# Shaping a minibinder for a peptidase C39-like protein

The target, a peptidase C39-like domain-containing protein: MSFNYSTALWPHSDDAFFRDLDISPKLQYGPHCVAACLSMLTGEPQRSYIDVVNTQDPLAWSDELKKHGKKLAYCPADVRRLEFYMPELVDYDDLFLLCYYTPTDPHRILEDPDEHGWVCGSHVVILHRDRIYDPAKGEAVKADIHRCTTKHTKRVFRIVPANHERGI

The starting minibinder, 66 residues long: QRERIPIDTPDFATPEEAKEYVRFVILMDQIERSPEDASEEMIAEFARLYEKLKPIIVKFNDQFLQ

Predicted structure:
Amino acid sequence: MSFNYSTALWPHSDDAFFRDLDISPKLQYGPHCVAACLSMLTGEPQRSYIDVVNTQDPLAWSDELKKHGKKLAYCPADVRRLEFYMPELVDYDDLFLLCYYTPTDPHRILEDPDEHGWVCGSHVVILHRDRIYDPAKGEAVKADIHRCTTKHTKRVFRIVPANHERGI
Amino acid sequence: QRERIPIDTPDFATPEEAKEYVRFVILMDQIERSPEDASEEMIAEFARLYEKLKPIIVKFNDQFLQ
């Protein structure tokens, strides 16, 4: 028997938790992708999260999800392009938050802030089954054609039931 | 004042588009908070503004993804 757990994003035998979840796409209106994703997952208005939830603190995102029976569970992804993970992620047939660095050029990921204070930008999308719900577009599209496939992974979270033994 | 949110709204070509954007954001929030209380008139106006403004909002959103 041979194991290669260094590449598995979910090295556990769980079945899908949220295969049948119904998600309505939402359009963000400013730099508030986390708020829009939380809104799509909880049903609460986007404005309930804008400037309220710390977008740099996934514990805060998970705390909001816990009020709605969900939470985040960290997946052990490194910084490689999302296209390398996407077949595995789609195969789980479940629900994930995908955080990625927006520059295509990896040198941009470590650059100093620009004249407006921006560092390397990042974006978050929902992967449900084989579709990505991207709040920047207000649409759901097939995961394998979404622009995030060529972008570098920042964080991958599986969304699990709040009473699941793993997660934050 | 707020620290480093330098771009909160799109650059609109006309003052009328800027007013429509504000109305769109207000309508979105009102409908999201109480969808059962949204009148047919509110929903129709929101749908009209959504179709008109979506290309502008998507372009604005894209600046954060470059």

The site centers on a target loop running from K26 to P31. Binder helix 1 meets target K26 and Y29, along with the nearby P45, Q46 and R47. Helix 2 lies against the same loop and reaches target K137, E139 and R147, while the binder's C-terminal tail rests on target T102 and H123.

All structures and changes in binding described here are computer predictions, with no laboratory measurement behind them. Each variant is made from the working design, the best so far, and compared with it. Residues belong to the binder unless identified as the target's.

## The two helices and the tail

What does E32W+N61T do to the starting design? It is expected to hurt. E32, on helix 1, forms a salt bridge with target K26 and hydrogen-bonds to the target Q46 backbone. N61, on helix 2, bonds to the backbone of target Q28, G30 and A136. The variant has no reliable placement, perhaps because tryptophan lacks the charge or threonine the reach.

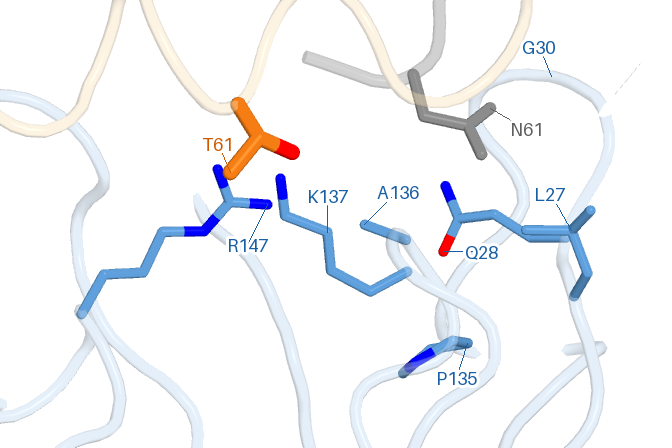
N61T is overlaid on the earlier pose near target Q28, G30 and A136, with the old side chain gray, the new one orange and target residues blue. The close-ups each come from a single predicted structure, whose polar contacts are dashed; the text goes by what most predictions agree on, which may be fewer bonds.

How about E32W+R33W? This pair is computed to be unfavorable. Both original helix 1 residues lie against target P45. Aromatic rings can stack on proline, but no dependable arrangement emerges to show that here.

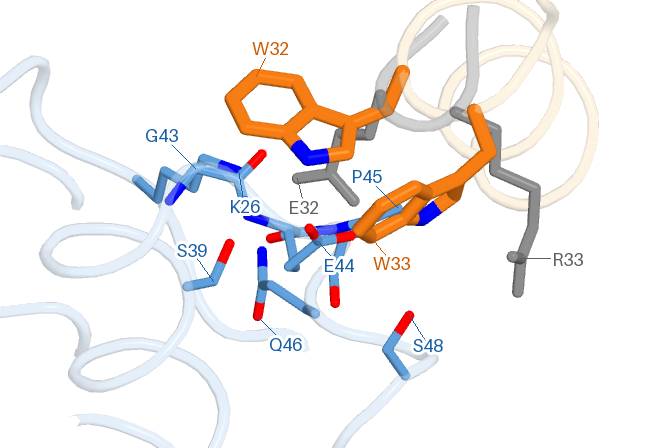
E32W+R33W is laid onto the earlier pose beside target K26, P45 and Q46.

What follows from E32Q+D62V? Predicted binding suffers. Glutamine keeps roughly the shape of E32 without the charge that pairs with target K26. On helix 2, valine cannot reproduce the salt bridges from D62 to target K137 and R147. Either missing charge could explain the uncertain docking.

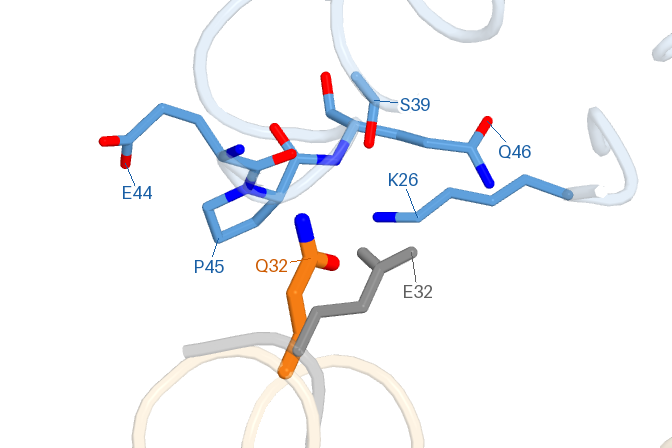
E32Q appears on the earlier pose near target K26 and Q46.

How does V25M+F64A fare? The computed effect is unfavorable. V25, on helix 1, touches target Y29, while F64, ending helix 2, covers target G30 and P31. Lengthening one side chain or trimming the other may spoil the fit, though the variant's position is too doubtful to tell.

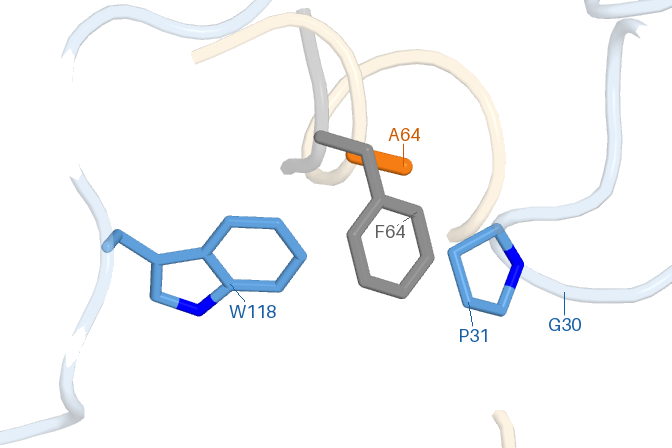
F64A is superimposed on the earlier pose by target G30 and P31.

What happens with Y21F+D29L+Q66H? Together they are expected to hurt. On helix 1, Y21 loses the hydroxyl that bonds to the target Y29 backbone, and D29 loses its charge beside target R47. The tail residue Q66 only grazes target T102 and P103 to begin with. The new contacts are uncertain, and no single mutation can be blamed.

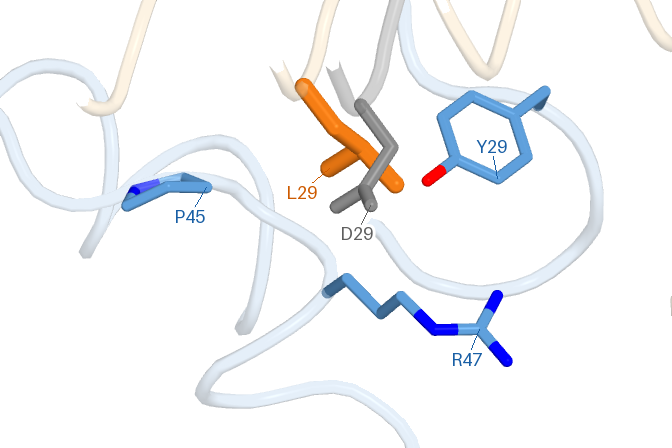
D29L is shown with target Y29, P45 and R47.

And L65R alone? It is computed to be unfavorable. This tail leucine rests against target T102 and H123, and with arginine the binder finds no convincing placement. A positive charge may be unwelcome so near target K137, R147 and K151.

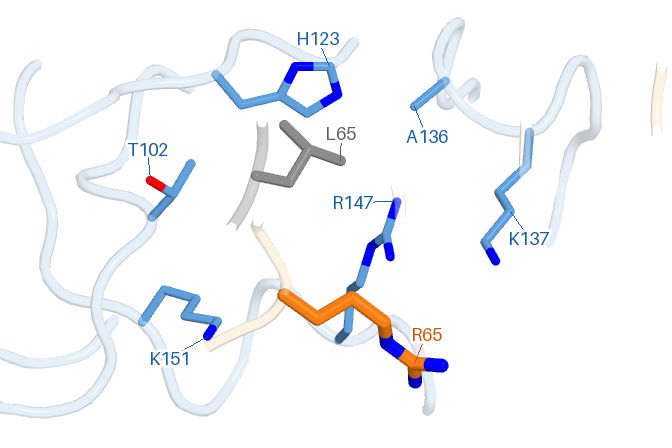
L65R is overlaid on the earlier pose among target T102, H123 and R147.

## Beside target L27 and Y29

What does Y21Q do? This single mutation is expected to hurt. Tyrosine reaches from helix 1 to the backbone of target Y29. Glutamine can also form hydrogen bonds, yet the docking becomes unreliable, suggesting that tyrosine's length or rigid ring matters.

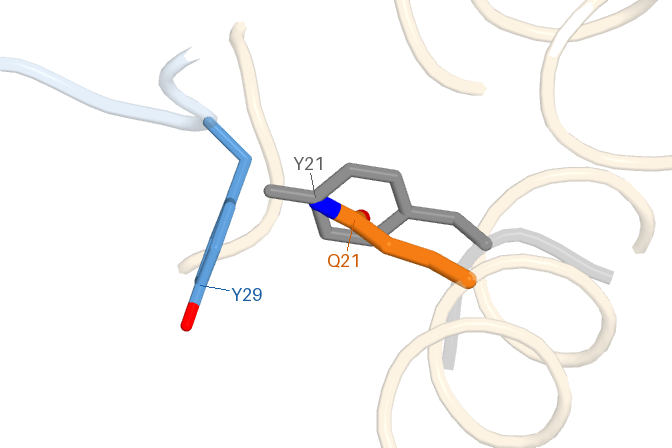
Y21Q is laid onto the earlier pose next to target Y29.

Where does R2Y+Y21I+D62W lead? The prediction is unfavorable. R2, in the N-terminal loop, has no stable target contact to lose. The other mutations remove the groups that bond to target Y29, K137 and R147, making them likelier causes of the poorly defined complex.

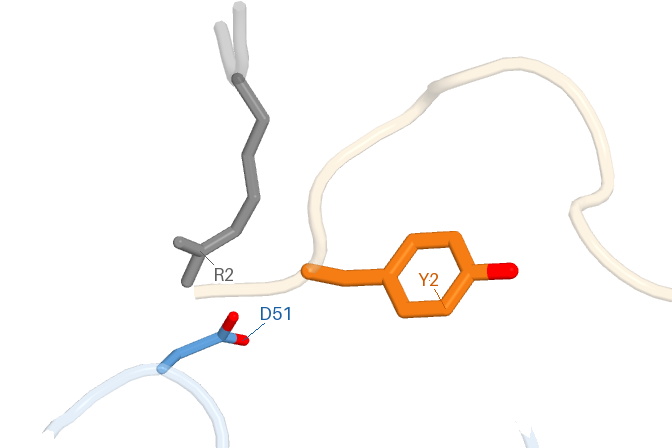
R2Y appears on the earlier pose with target D51.

What about Y50F+K54A on helix 2? It is expected to hurt, so the starting sequence remains the working design. Y50 leans on target L27, and K54 pairs with target E139. Phenylalanine keeps the ring while alanine cannot keep the salt bridge, a plausible cost, although the variant has no trustworthy placement to inspect.

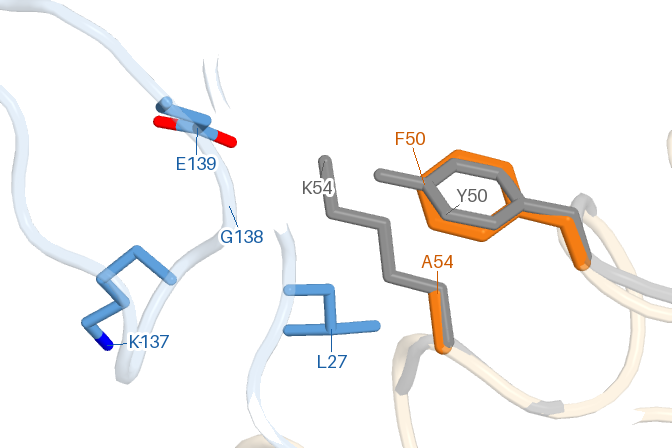
Y50F+K54A is superimposed on the earlier pose near target L27 and E139.

## Helix 1 and the N-terminal loop

How does I26N fare? It is expected to help greatly, and it becomes the working design. Isoleucine at this helix 1 position makes no lasting target contact, whereas asparagine hydrogen-bonds to target R47. A polar side chain probably suits the surroundings of this arginine better than a hydrocarbon does.

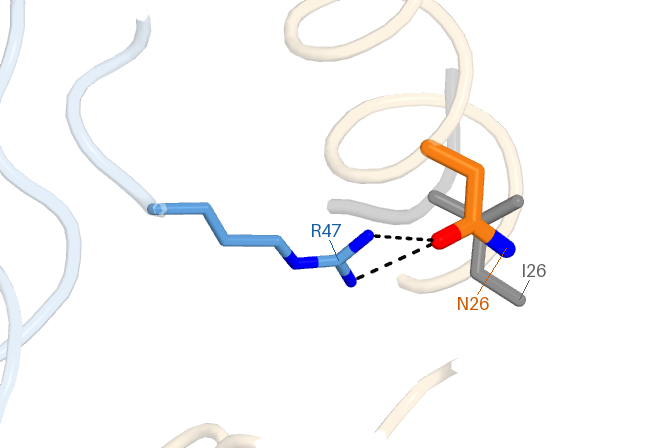
I26N is shown beside target R47.

What does R33W do on this background? It is computed to be strongly unfavorable. Tryptophan still meets target P45, as arginine does, but N26 loses its bond to target R47 and K54 loses contact with target L27. The bulky ring seems to disturb the fit beyond its own position.

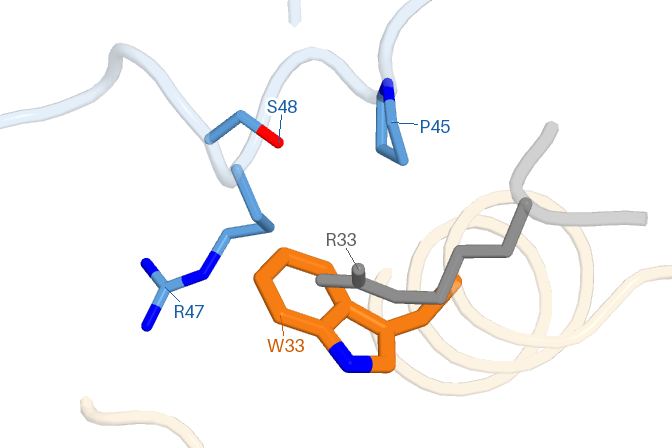
R33W is drawn with target P45, R47 and S48.

What comes of E3Q+I5M+M28Q? The combination is expected to hurt. Loop positions 3 and 5 have no consistent target partner before or after. On helix 1, Q28 keeps methionine's contact with target Y29, while K54 slips away from target L27. A polar amide may cover the tyrosine less well, though that mutation is not tested alone.

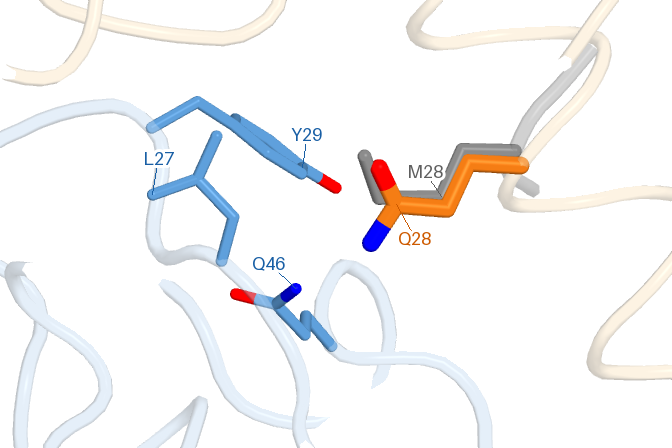
M28Q appears among target L27, Y29 and Q46.

And D8I+E32W? The computed result is very unfavorable. In the working design, loop residue D8 touches target P31 and hydrogen-bonds to target H32, while binder E32 engages target K26, P45 and Q46. With both acids replaced by hydrophobic residues, no credible docking remains. Every variant so far that alters E32 fares worse, but each also carries another mutation.

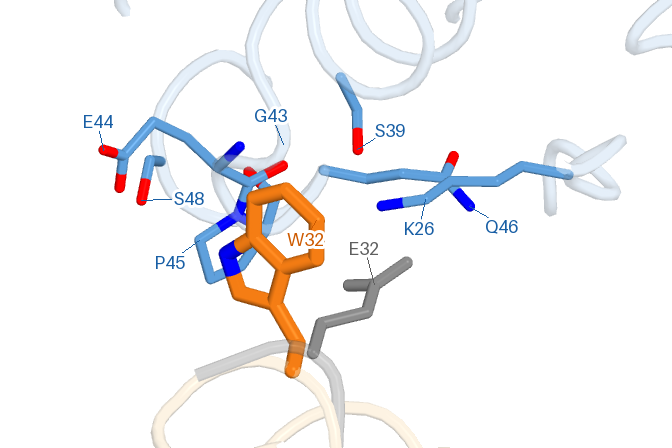
E32W is overlaid on the earlier pose near target K26, P45 and Q46.

What is the effect of E3M+V25L+F64Q? These mutations are expected to hurt. Position 3 still lacks a regular partner, and L25 retains valine's contact with target Y29. Q64, however, gives up phenylalanine's packing against target G30 and P31. The binder shifts and N26 loses its bond to target R47, so the cost may be spread across the interface.

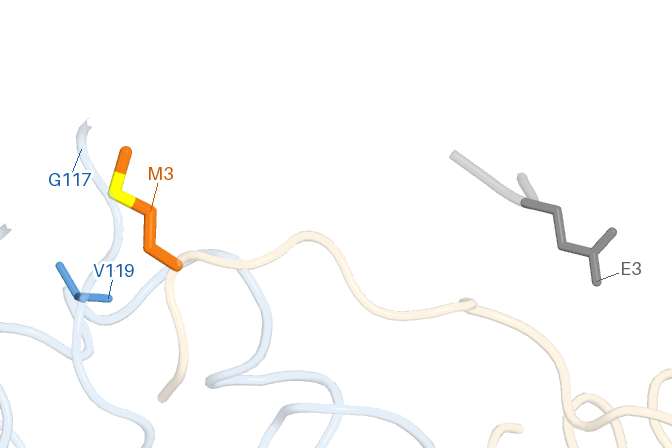
E3M is shown near target G117 and V119, with the old binder laid onto the new pose.

How about D8N+M28Y? The pair is computed to be favorable, and both mutations join the working design. Y28 keeps the contact with target Y29 and adds a hydrogen bond to the target L27 backbone, while Y21 regains its bond to the target Y29 backbone. N8 drops aspartate's bond to target H32 and only brushes target Y29, G30 and P31. Tyrosine's combination of ring and hydroxyl is an appealing explanation, but the two effects cannot be separated.

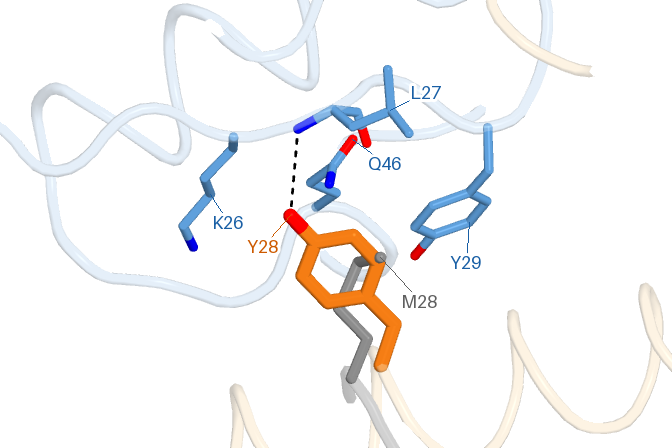
M28Y is drawn with target K26, L27, Y29 and Q46.

## Around target R47 and R147

What happens with D29K? It is expected to hurt badly. In the working design, D29 on helix 1 forms a salt bridge with target R47. Lysine reverses the charge, and repulsion is the likely reason the binder no longer settles into a clear position.

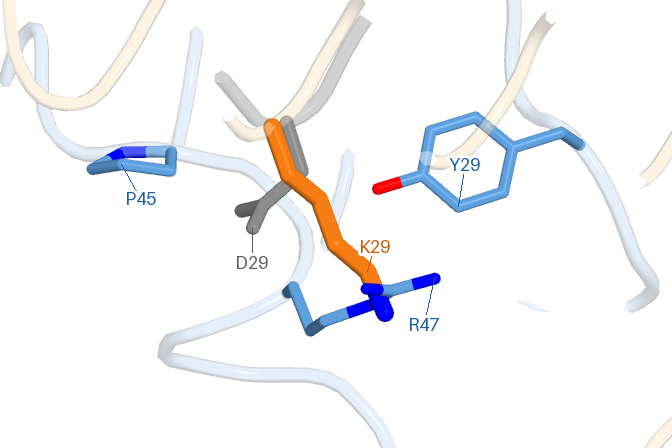
D29K is laid onto the earlier pose by target Y29, P45 and R47.

What does R4H do? Its predicted effect is about neutral, and it is not carried forward. Arginine at this loop position has no persistent target contact, whereas histidine lies against target R47 and hydrogen-bonds to it. The contacts do not explain why this brings no gain.

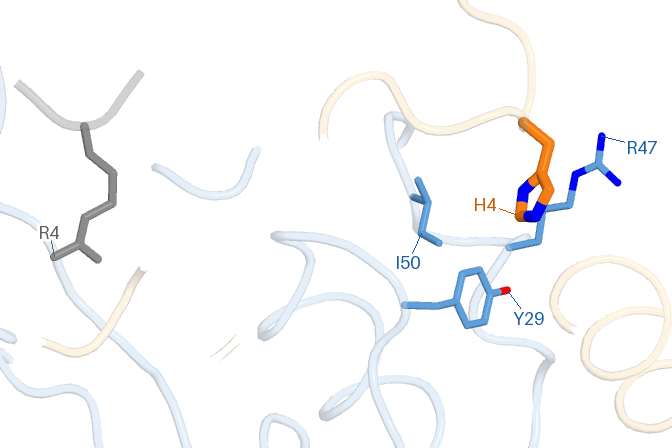
R4H appears near target R47, with the old binder superimposed on the new pose.

Where does I7M+N26E+L65E lead? It is expected to help, and all three mutations enter the working design. In the tail, E65 trades leucine's contact with target H123 for a hydrogen bond to target Y100 and a salt bridge with target R147, packing against both. M7, in the N-terminal loop, loses a faint contact with target P31, and E26 loses asparagine's bond to target R47. An acid plausibly suits the basic patch by the tail, consistent with L65R, though the gain belongs to the set.

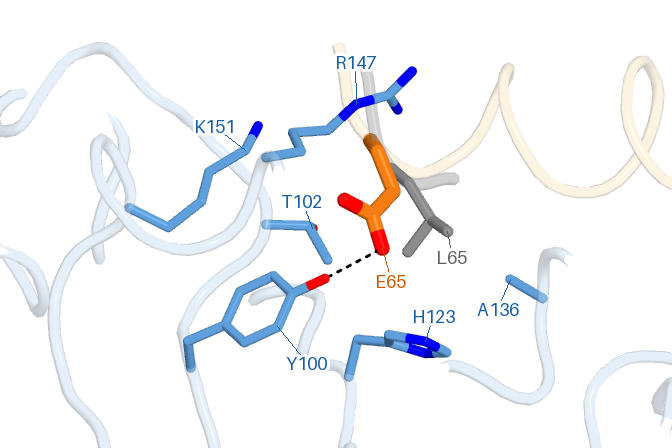
L65E is shown among target Y100, H123 and R147.

How does R2L+V25L+E26N fare? It is computed to be highly unfavorable and is set aside. Position 2 has no stable target contact either way, L25 still meets target Y29, and N26 restores the bond to target R47. These contacts do not account for the drop. All variants that enlarge V25 do worse, although none isolates that change.

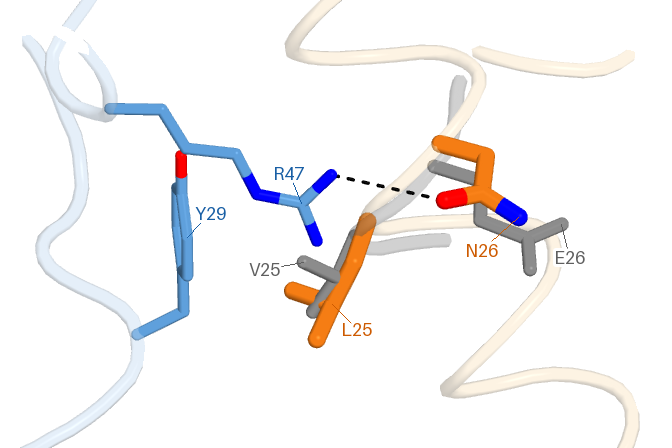
V25L+E26N is drawn beside target Y29 and R47.

## The whole interface

The best design carries I7M+D8N+I26E+M28Y+L65E. It is computed to be far more favorable than the start, and its interface is predicted with confidence.

Its sequence: QRERIPMNTPDFATPEEAKEYVRFVELYDQIERSPEDASEEMIAEFARLYEKLKPIIVKFNDQFEQ

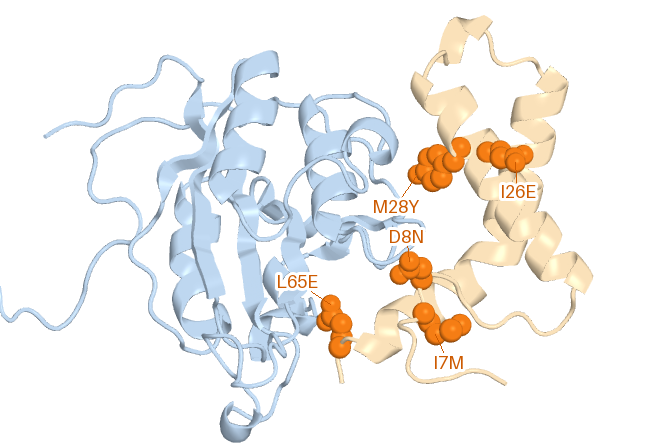
The final complex shows the target in pale blue, the binder in pale orange and the side chains that differ from the start as orange spheres.

The predictions favor acidic side chains facing the target's positive charges: D29 at target R47, E32 at target K26, D62 at target K137 and R147, and E65 at target R147. K54 supplies the opposite pairing with target E139. Position 26 appears to prefer a polar residue, though a bond from there to target R47 is dispensable.

Around target L27 and Y29, they favor hydrophobic and aromatic cover from a compact V25 together with Y28, Y50 and I57. Hydrogen bonds to the target backbone complete the fit, from Y28 to target L27 and from N61 to target A136. Tyrosine is also favored at position 21, although its bond is not present in every model.

The clearest things to avoid are positive charge at positions 29 and 65, tryptophan at 33 and glutamine at 21. With less certainty, because the mutations come in groups, the predictions also discourage removing the acids at 32 and 62, enlarging V25 or giving up the ring of F64.